The binder covered a largely helical surface of NatR, a transcriptional regulatory protein from Bacillus subtilis, where aromatic and aliphatic side chains lay among charged ones. All structures and binding effects described here were computed, not measured.

Target sequence: MVKVGLVDDYRVDLEKLEAIVSRMQDVEIVFSTDSAKEAYRRVKNGDIDLLLADIEMPHMSGYELADLIKSHSLDVDVIFVTGHGGYAVHAFDLNVHDYIMKPYYADRLAASFDRYLKKKTETSLNGRILIKQKSEMHVLQKKDIIFAERTGRSTTIVTTAEEVQTYQTLNDIKGDLPEKDFLRSHRSFIINIHYIKHFSAYTKHSFTVSFEGTSKKAMITKQQLDYFQNYYF

Starting minibinder, 72 residues: PRKGSPAYRRYERDFERYDREEDYYYERAEEVAGRIWELGEVPDEDLREWRYYRQQVRYYQALMRRADRLMD

Backbone model:
């Protein structure tokens, strides 16, 4: 049972969110509020797993709310549901679960929850992932994926045996991968920590990543390298 | 610029200065977040102070990224 909090200062949008989330299986709405400060109080009291928040709210933004939650090291994931597109880069910095633009269809939110629930129940690299292409689907073993790279509108997934291209975003792909084993190392890369061979300084604040199983390289920011050192070992 | 050139060294010094400023404001923001945590609510004055420090952190992070690009 996933305990969810909802916050949006615009009542109509909050009611839409309530209606969609209330129909989901294995999900309990613990609070629904139009106040970011009330949401902070409820999150601090430790009773939720997932917060769905609008960003543009009076007095305290949803971004600031998420930023405070992360600064407290609480085990609470965040989904932004907002009309504001300017925070997508900043959402990466906060490592939020998803960023959903208004207006949205219920299936977009349902897909985000499905990824969240799947992640919470999944503990192993031993599964498979389905990669969508224009006229076919490609099945990959998760344990064989070395890294994924976004180049323009295309994502390349590099495995021990092959490379596969897809229109899926890195966020879509990461949602289907075990969080313990895959790191969003850079806005353009997801890396499998089990194939990392070497980090090489590229700038003071970024590194190239080399791997067992391929001569191709990825990138990691200094921030993500610090996170990797502190939380995956 | 070439690594080690006067221009490169200037950008490197700028980057190091911005890094120190970012650390300073990061620590100030953490102190305010700690007070907010202990209080269990978000007073307007603390939120404004936190916001200011977080804005400074982001400002210097942006300056560091620019200096990093210029060193390339």
């Amino acid at each position: 049972m996933v305990k969810v909090g909802l916050v949006d200062d615009y009542r109509v949008d909050l009611e839409k969110l309530e209606a969609i989330v209330s129909r989901m299986q294995d999900v309990e709405i613990v609070f629904s509020t139009d106040s970011a400060k009330e949401a902070y109080r409820r999150v601090k009291n430790g009773d939720i797993d997932l917060l769905l928040a609008d960003i543009e709210m009076p007095h305290m933004s949803g971004y600031e709310l998420a930023d405070l939650i992360k600064s407290h090291s609480l085990d609470v994931d965040v989904i932004f549901v907002t009309g504001h597109g300017g925070y997508a880069v900043h959402a990466f910095d906060l490592n939020v679960h998803d960023y959903i633009m208004k207006p949205y269809y219920a299936d977009r939110l349902a897909a985000s929850f499905d990824r969240y629930l799947k992640k919470k129940t999944e503990t192993s690299l031993n599964g498979r992932i389905l990669i969508k292409q224009k006229s076919e689907m490609h099945v990959l073993q998760k344990k064989d994926i070395i890294f994924a790279e976004r180049t323009g509108r295309s994502t390349t997934i590099v495995t021990t045996a092959e490379e596969v291209q897809t229109y899926q975003t890195l966020n879509d792909i990461k949602g289907d991968l075990p969080e313990k084993d895959f790191l969003r190392s850079h806005r353009s890369f997801i890396i499998n920590i089990h194939y990392i061979k070497h980090f090489s300084a590229y700038t003071k604040h970024s590194f190239t990543v080399s791997f067992e199983g391929t001569s191709k390289k990825a990138m990691i920011t200094k921030q993500q390298l610090d996170y990797f050192q502190n939380y995956y070992f | 610029p070439r690594k080690g050139s006067p221009a490169y060294r200037r950008y490197e010094r700028d980057f190091e200065r911005y890094d120190r400023e970012e650390d300073y404001y990061y620590e100030r923001a953490e102190e305010v977040a700690g007070r907010i945590w202990e209080l269990g609510e978000v007073p307007d004055e603390d939120l404004r102070e936190w916001r200011y420090y977080r804005q400074q952190v982001r400002y210097y992070q942006a300056l560091m990224r620019r200096a990093d690009r210029l060193m390339d």

From the binder's first helix, Ile36 rested against target Tyr40 and Leu68, and Trp37 against target Lys44, His72 and Leu74. Val42, in the connecting loop, covered target Lys37, Tyr40 and Met60. On the second helix, Leu47 met target Met60, and Trp50 lay across target Asp67 and Leu68. Binder Asp44, Arg51 and Arg54 formed salt bridges with target Lys37, Glu64 and Asp67, respectively.

Each trial altered the incumbent, the best design up to that point. Residues below belong to the binder unless assigned to the target.

## Trial 1: positions 19 and 37

A variant with tryptophan in place of Asp19 and alanine in place of Trp37 was predicted to bind neither more nor less strongly than the incumbent. Ala37 kept contact with target His72 but lost target Lys44 and Leu74, while Trp19, earlier in the first helix, grazed target Gly152 and Arg187. New hydrogen bonds from Glu30 and Ala33 may have offset the missing ring.

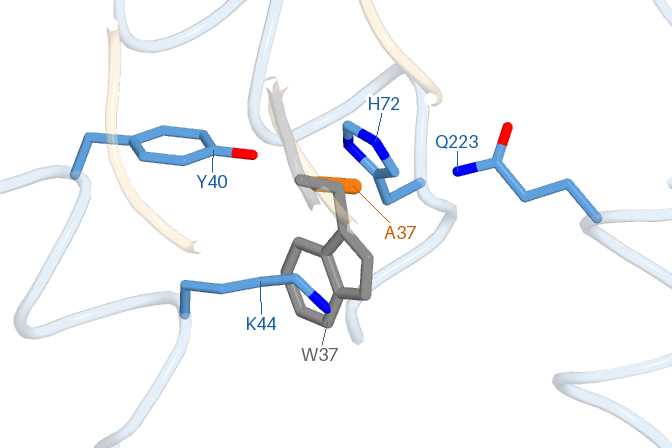
Alanine (orange) in place of Trp37 (gray), with target Tyr40, Lys44, His72 and Gln223 in blue. The close-ups each come from a single predicted structure, whose polar contacts are dashed; the description keeps to bonds found in a majority of the models.

## Trial 2: positions 33 and 50

The outcome of serine in place of Ala33 and leucine in place of Trp50 was a predicted loss of binding. Position 33 stayed at the margin of the interface. Leu50 reached target Leu68 but not target Asp67, and the binder shifted. Leucine may have been too small to substitute for the indole ring, although neither replacement was tested alone.

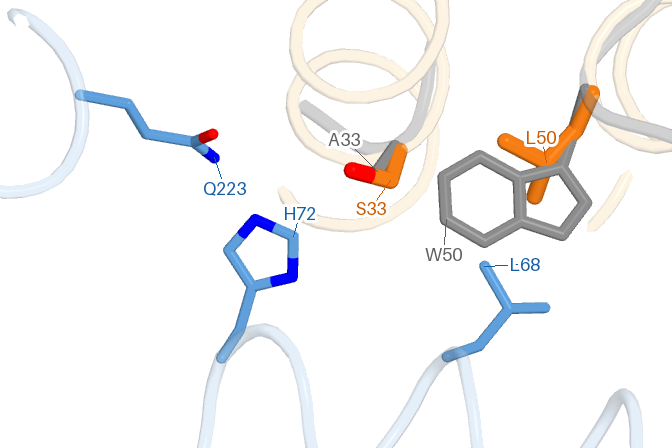
Leucine in place of Trp50 and serine in place of Ala33, near target Leu68, His72 and Gln223.

## Trial 3: position 68

Carrying asparagine in place of Asp68, the binder was expected to bind much as the incumbent did. The aspartate, late in the second helix, had no stable partner, whereas the neutral asparagine hydrogen-bonded to target Arg153 and touched target Tyr167. These additions brought no evident advantage.

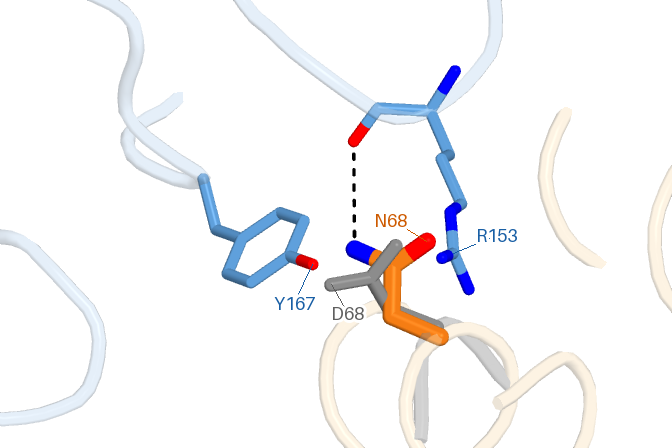
Asparagine in place of Asp68, beside target Arg153 and Tyr167.

## Trial 4: positions 38 and 50

For predicted binding, arginine in place of Glu38 together with tyrosine in place of Trp50 was detrimental. Position 38 made no lasting contact in either form. Tyr50 still covered target Asp67 and Leu68 and added a hydrogen bond to the former. However, Trp37 lost target Leu74, and Arg51 lost its bond to the backbone of target His59, possibly outweighing that gain.

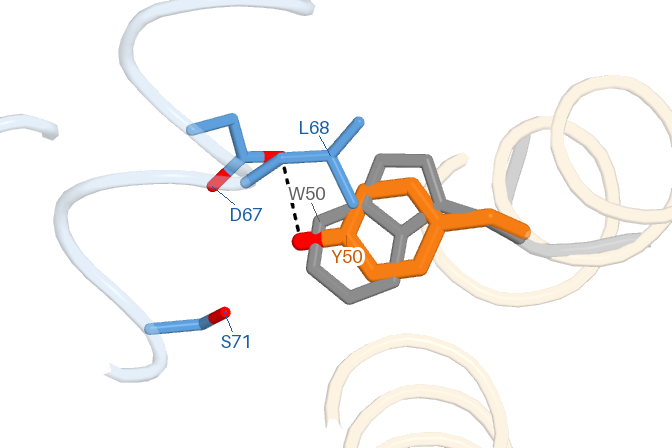
Tyrosine in place of Trp50, with target Asp67, Leu68 and Ser71.

## Trial 5: positions 36 and 37

With valine in place of Ile36 and glutamine in place of Trp37, computed affinity was far lower than the incumbent's. The original pair had covered target Tyr40, Lys44, Leu68, His72 and Leu74, but the variant could not be placed reliably on the target. Removing nonpolar surface from adjacent positions plausibly undermined this patch.

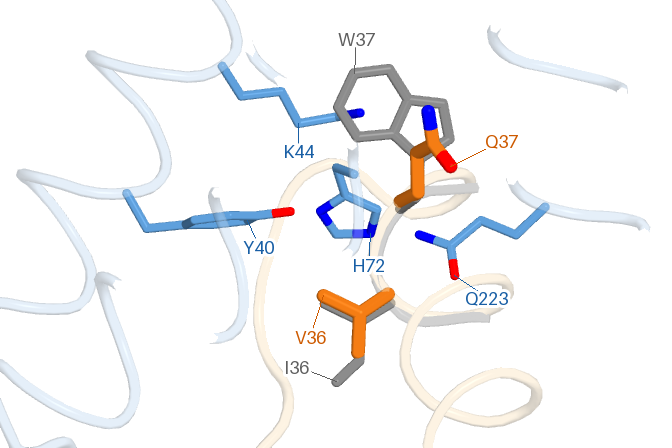
Glutamine in place of Trp37 and valine in place of Ile36, with target Tyr40, Lys44 and His72.

## Trial 6: positions 15 and 33

The variant built with glutamine in place of Phe15 and asparagine in place of Ala33 was modelled as neither a stronger nor a weaker binder. Position 15 remained unengaged. Where alanine had only brushed the surface, Asn33 hydrogen-bonded to target Ser71, His72 and the Leu68 backbone, while Trp37 lost its backbone bond to target Lys44. The new bonds may merely have repaid the cost of stripping water from the amide.

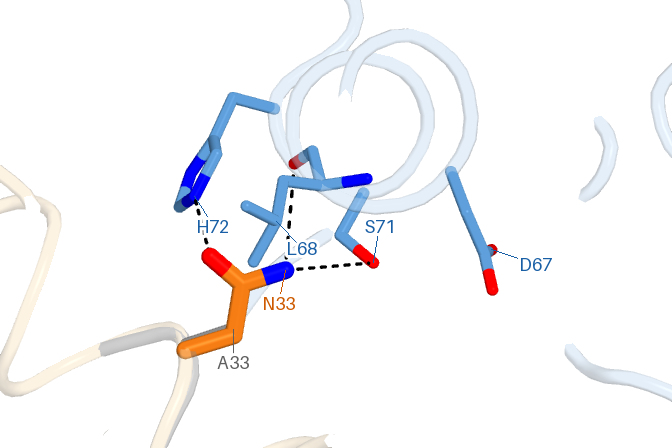
Asparagine in place of Ala33, near target Leu68, Ser71 and His72.

## Trial 7: position 15

Tyrosine in place of Phe15 produced no real change in predicted binding. Unlike phenylalanine, the tyrosine settled against Gly152 in a target loop and hydrogen-bonded to its backbone. This contact, from early in the first helix, apparently contributed little.

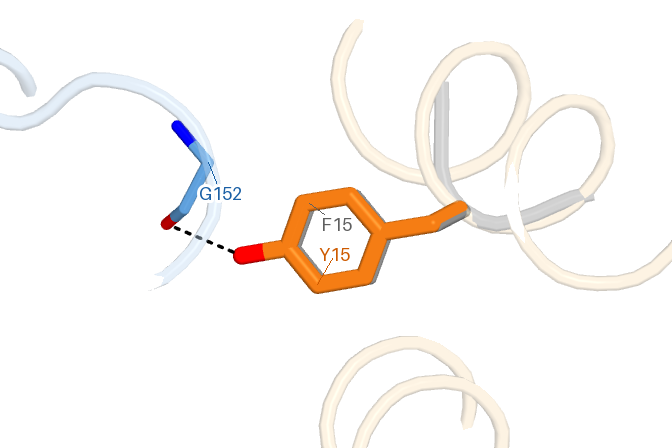
Tyrosine in place of Phe15, beside target Gly152.

## Trial 8: position 15

Carrying serine in place of Phe15, the binder was predicted to bind more strongly, and it became the incumbent. Neither side chain held a contact with the target, so local interactions did not explain the gain. The effect may have been indirect: Glu30 acquired a hydrogen bond to target Gln224, Trp37 reached target Tyr227, and Asp68 met target Arg153.

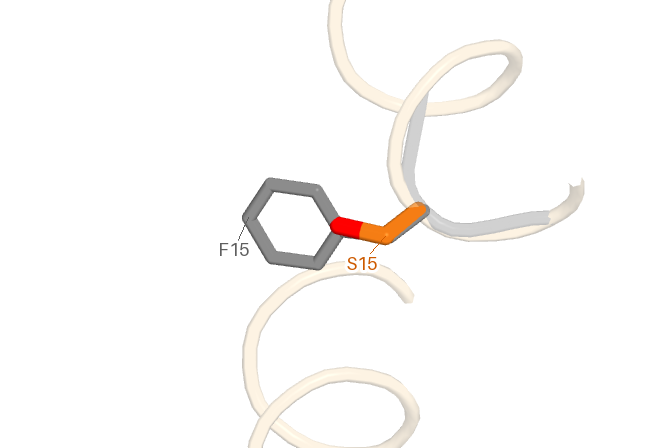
Serine in place of Phe15, with no target residue close enough to be drawn.

## Trial 9: positions 50 and 61

As far as modelled binding went, phenylalanine in place of Trp50 with alanine in place of Gln61 was detrimental. In this incumbent, Trp50 spanned target Asp67, Leu68 and Ser71, and the smaller phenyl ring no longer reached the serine. Position 61 was not engaged before or after, which suggested, without proving, that the ring change was responsible.

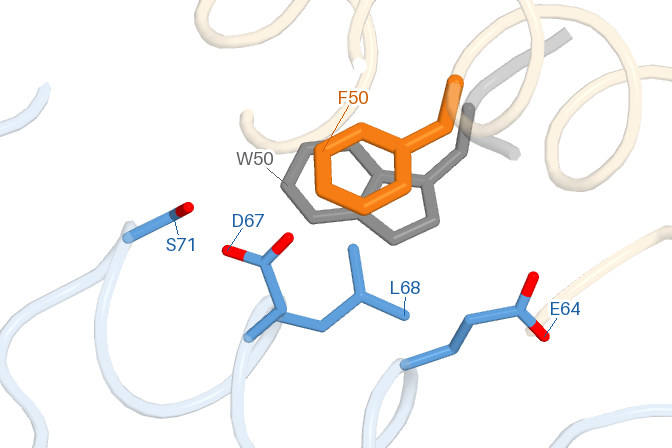
Phenylalanine in place of Trp50, with target Asp67, Leu68 and Ser71.

## Trial 10: position 50

With tyrosine in place of Trp50 as the sole replacement, predicted affinity was lower than the incumbent's. Tyr50 hydrogen-bonded to target Ser71 and the backbone of target Asp67, but Glu41 parted from target Arg41, and Arg51 lost its bond to target His59. In this background, the new polar contacts apparently did not compensate for giving up tryptophan.

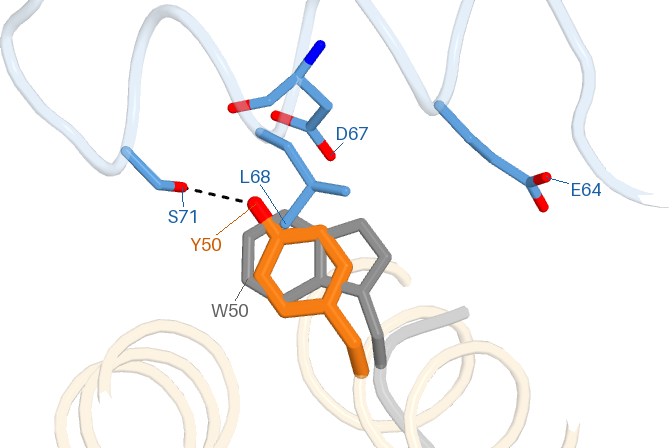
Tyrosine in place of Trp50, near target Glu64, Asp67, Leu68 and Ser71.

## Trial 11: positions 37 and 59

A variant with tyrosine in place of Trp37 and arginine in place of Tyr59 was computed to be the weaker binder. Tyr37 retained target Lys44, His72 and Leu74 and hydrogen-bonded to target Tyr231, but gave up target Tyr227 and Asn230. The narrower ring may have bridged these helices less well. Position 59 had no persistent target contact, although an effect on the binder's own fold could not be excluded.

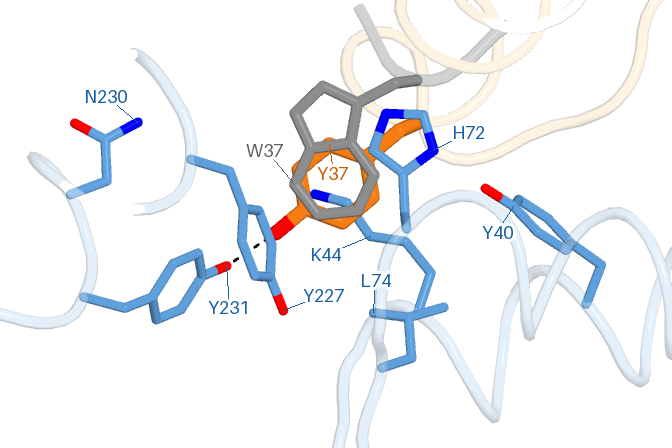
Tyrosine in place of Trp37, among target Lys44, His72, Leu74, Tyr227, Asn230 and Tyr231.

## Trial 12: positions 51 and 68

The outcome of histidine in place of Arg51 and tyrosine in place of Asp68 was a loss of predicted binding. Shorter and mostly uncharged, histidine offered target Glu64 a hydrogen bond instead of a salt bridge and lost the bond to target His59. Tyr68 kept contact with target Arg153 and added target Gly152. The missing charge pair was a plausible cause, but was not isolated.

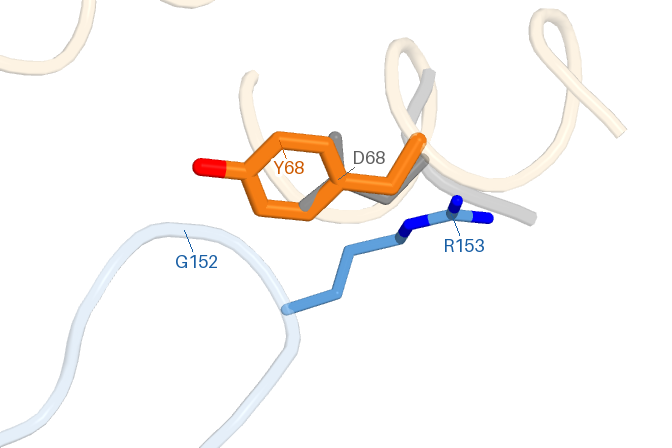
Tyrosine in place of Asp68, beside target Gly152 and Arg153.

## Trial 13: positions 23 and 50

Carrying glutamate in place of Asp23 and tyrosine in place of Trp50, the binder was expected to bind more strongly, and both replacements entered the incumbent. Tyr50 hydrogen-bonded to target Ser71 and to the target backbone at Asp67 and Leu68, while Leu47 gained target Glu64. Glu23, in the first helix, stayed against target Arg187 but lost the aspartate's salt bridge. Since Tyr50 alone had fared worse in the same background, Glu23 made the difference. Its own contacts did not show why, though its extra length perhaps let the binder settle differently.

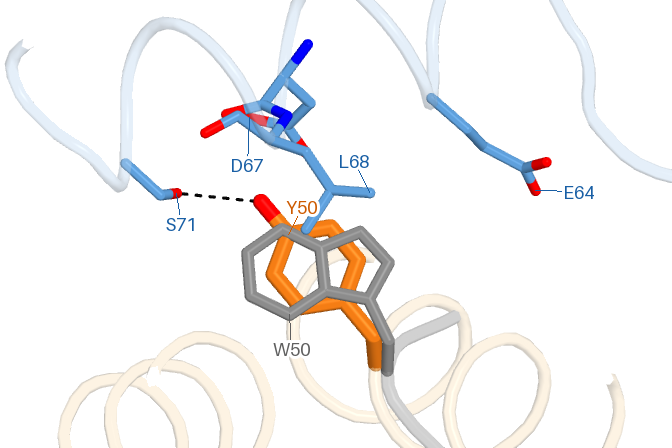
Tyrosine in place of Trp50, alongside target Glu64, Asp67, Leu68 and Ser71.

## Trial 14: positions 15 and 46

For predicted binding, phenylalanine in place of Ser15 with leucine in place of Asp46 was slightly beneficial, and both were carried forward. The restored Phe15 now lay against target Gly152 and Arg153, contacts that both the serine and the original phenylalanine had lacked. Position 46, early in the second helix, remained without a target partner. The small gain could not be assigned to either replacement.

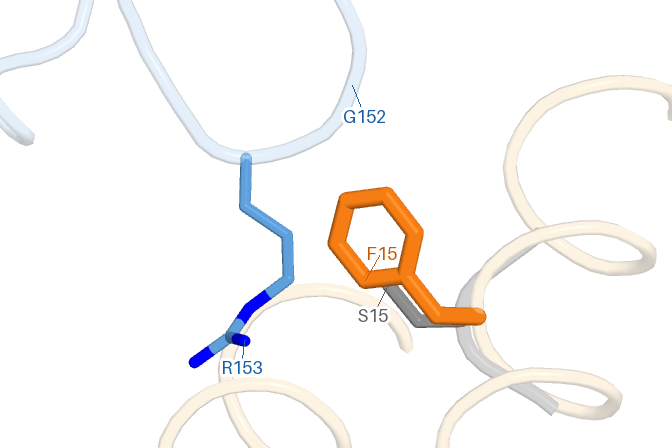
Phenylalanine in place of Ser15, beside target Gly152 and Arg153.

## Trial 15: positions 47 and 71

With isoleucine in place of Leu47 and tyrosine in place of Met71, computed affinity was far lower than the incumbent's. Ile47 preserved the contacts with target Met60 and Glu64. Tyr71 only skimmed target Arg153, against which the flexible methionine had nestled, and Tyr8 lost its hydrogen bond to that arginine. Either the rigid ring or isoleucine's branching near the helix backbone may have fitted poorly.

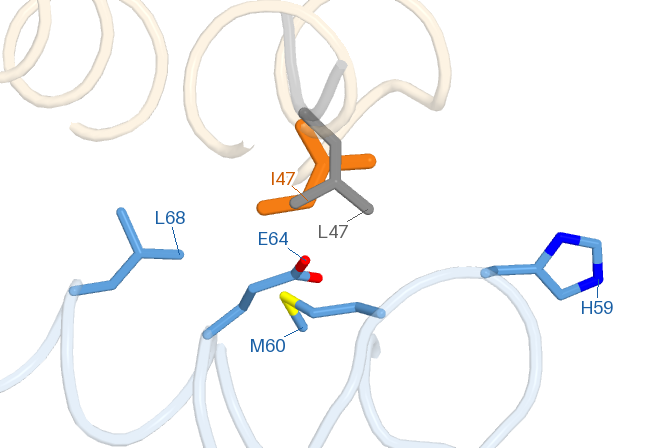
Isoleucine in place of Leu47, with target His59, Met60, Glu64 and Leu68.

## Trial 16: position 31

The variant with asparagine in place of Glu31 was predicted to bind about as well as the incumbent. Both side chains only grazed target Gln223 from the first helix, so the charge here seemed dispensable. Asp68 and Asp72 lost polar links to target Arg153 without evident cost.

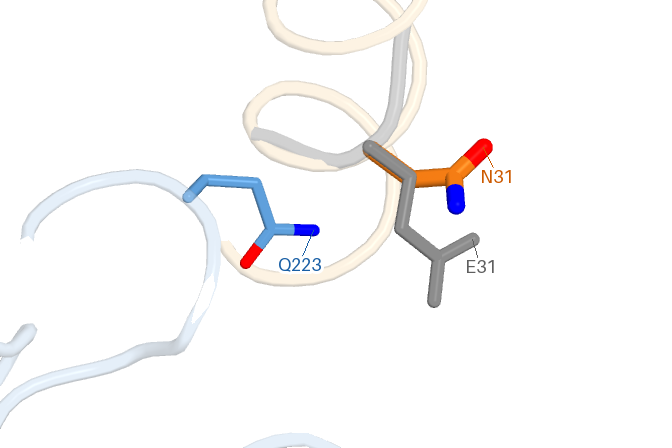
Asparagine in place of Glu31, near target Gln223.

## Trial 17: positions 50 and 58

Valine in place of Tyr50 and methionine in place of Arg58 resulted in a large predicted loss of binding. Val50 touched only target Leu68, forfeiting the hydrogen bonds to target Asp67 and Ser71. Met58 met target His90 but could not reproduce the arginine's salt bridge with target Asp67. Both replacements thus withdrew partners from the same aspartate, which may explain the size of the effect.

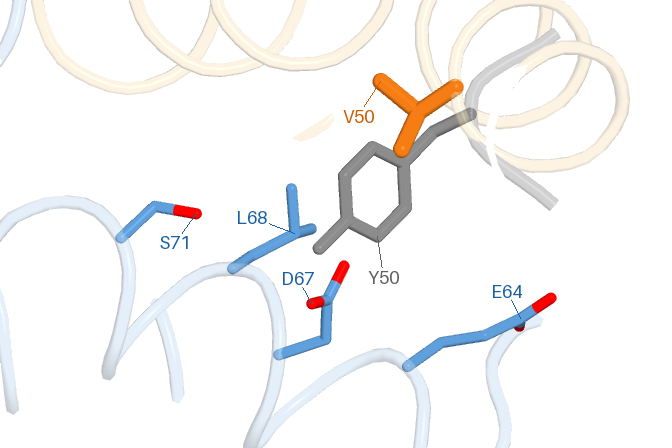
Valine in place of Tyr50, with target Asp67, Leu68 and Ser71.

## The final design

The best design came from trial 14 and was predicted to bind far better than the start. It carried glutamate in place of Asp23, leucine in place of Asp46 and tyrosine in place of Trp50, with position 15 back at phenylalanine.

Final sequence: PRKGSPAYRRYERDFERYDREEEYYYERAEEVAGRIWELGEVPDELLREYRYYRQQVRYYQALMRRADRLMD

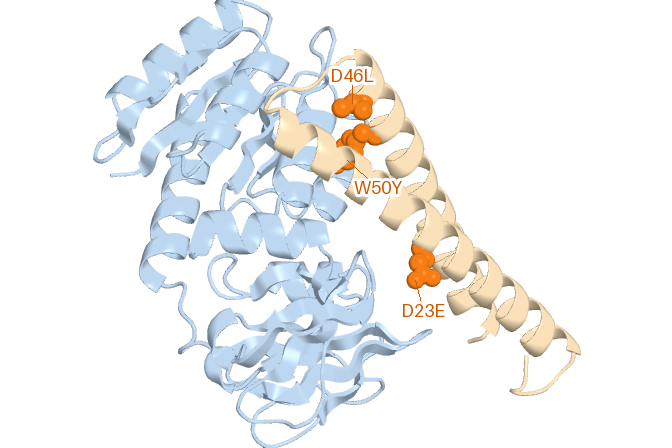
The final complex, with the target pale blue, the binder pale orange and side chains that differ from the start as orange spheres.

## What the target favored

The predictions favored a nonpolar core of Ile36, Trp37, Val42 and Leu47 over target Tyr40, Met60, Leu68 and Leu74, with the broad Trp37 ring extending to target Tyr227, Asn230 and Tyr231. Position 50 was best served by a large aromatic side chain spanning target Asp67, Leu68 and Ser71: tryptophan, or tyrosine when accompanied by Glu23.

Complementary charges bordered this core, with Asp44 facing target Lys37 and arginines at 51, 54 and 58 facing target Glu64 and Asp67. Acidic and aromatic side chains at 19, 22, 23 and 26 surrounded target Arg187, while Tyr8, Phe15, Asp68, Met71 and Asp72 gathered around target Arg153.

The predictions disfavored variants that put aliphatic residues or phenylalanine at 50, shrank 36 and 37 together, removed Arg51 or Arg58, or combined Tyr37 with Arg59 or Ile47 with Tyr71. All of these were paired replacements, so individual blame remained uncertain, and one pair even tolerated alanine at 37. Extra hydrogen bonds at 15, 33 or 68 were not enough to raise predicted affinity.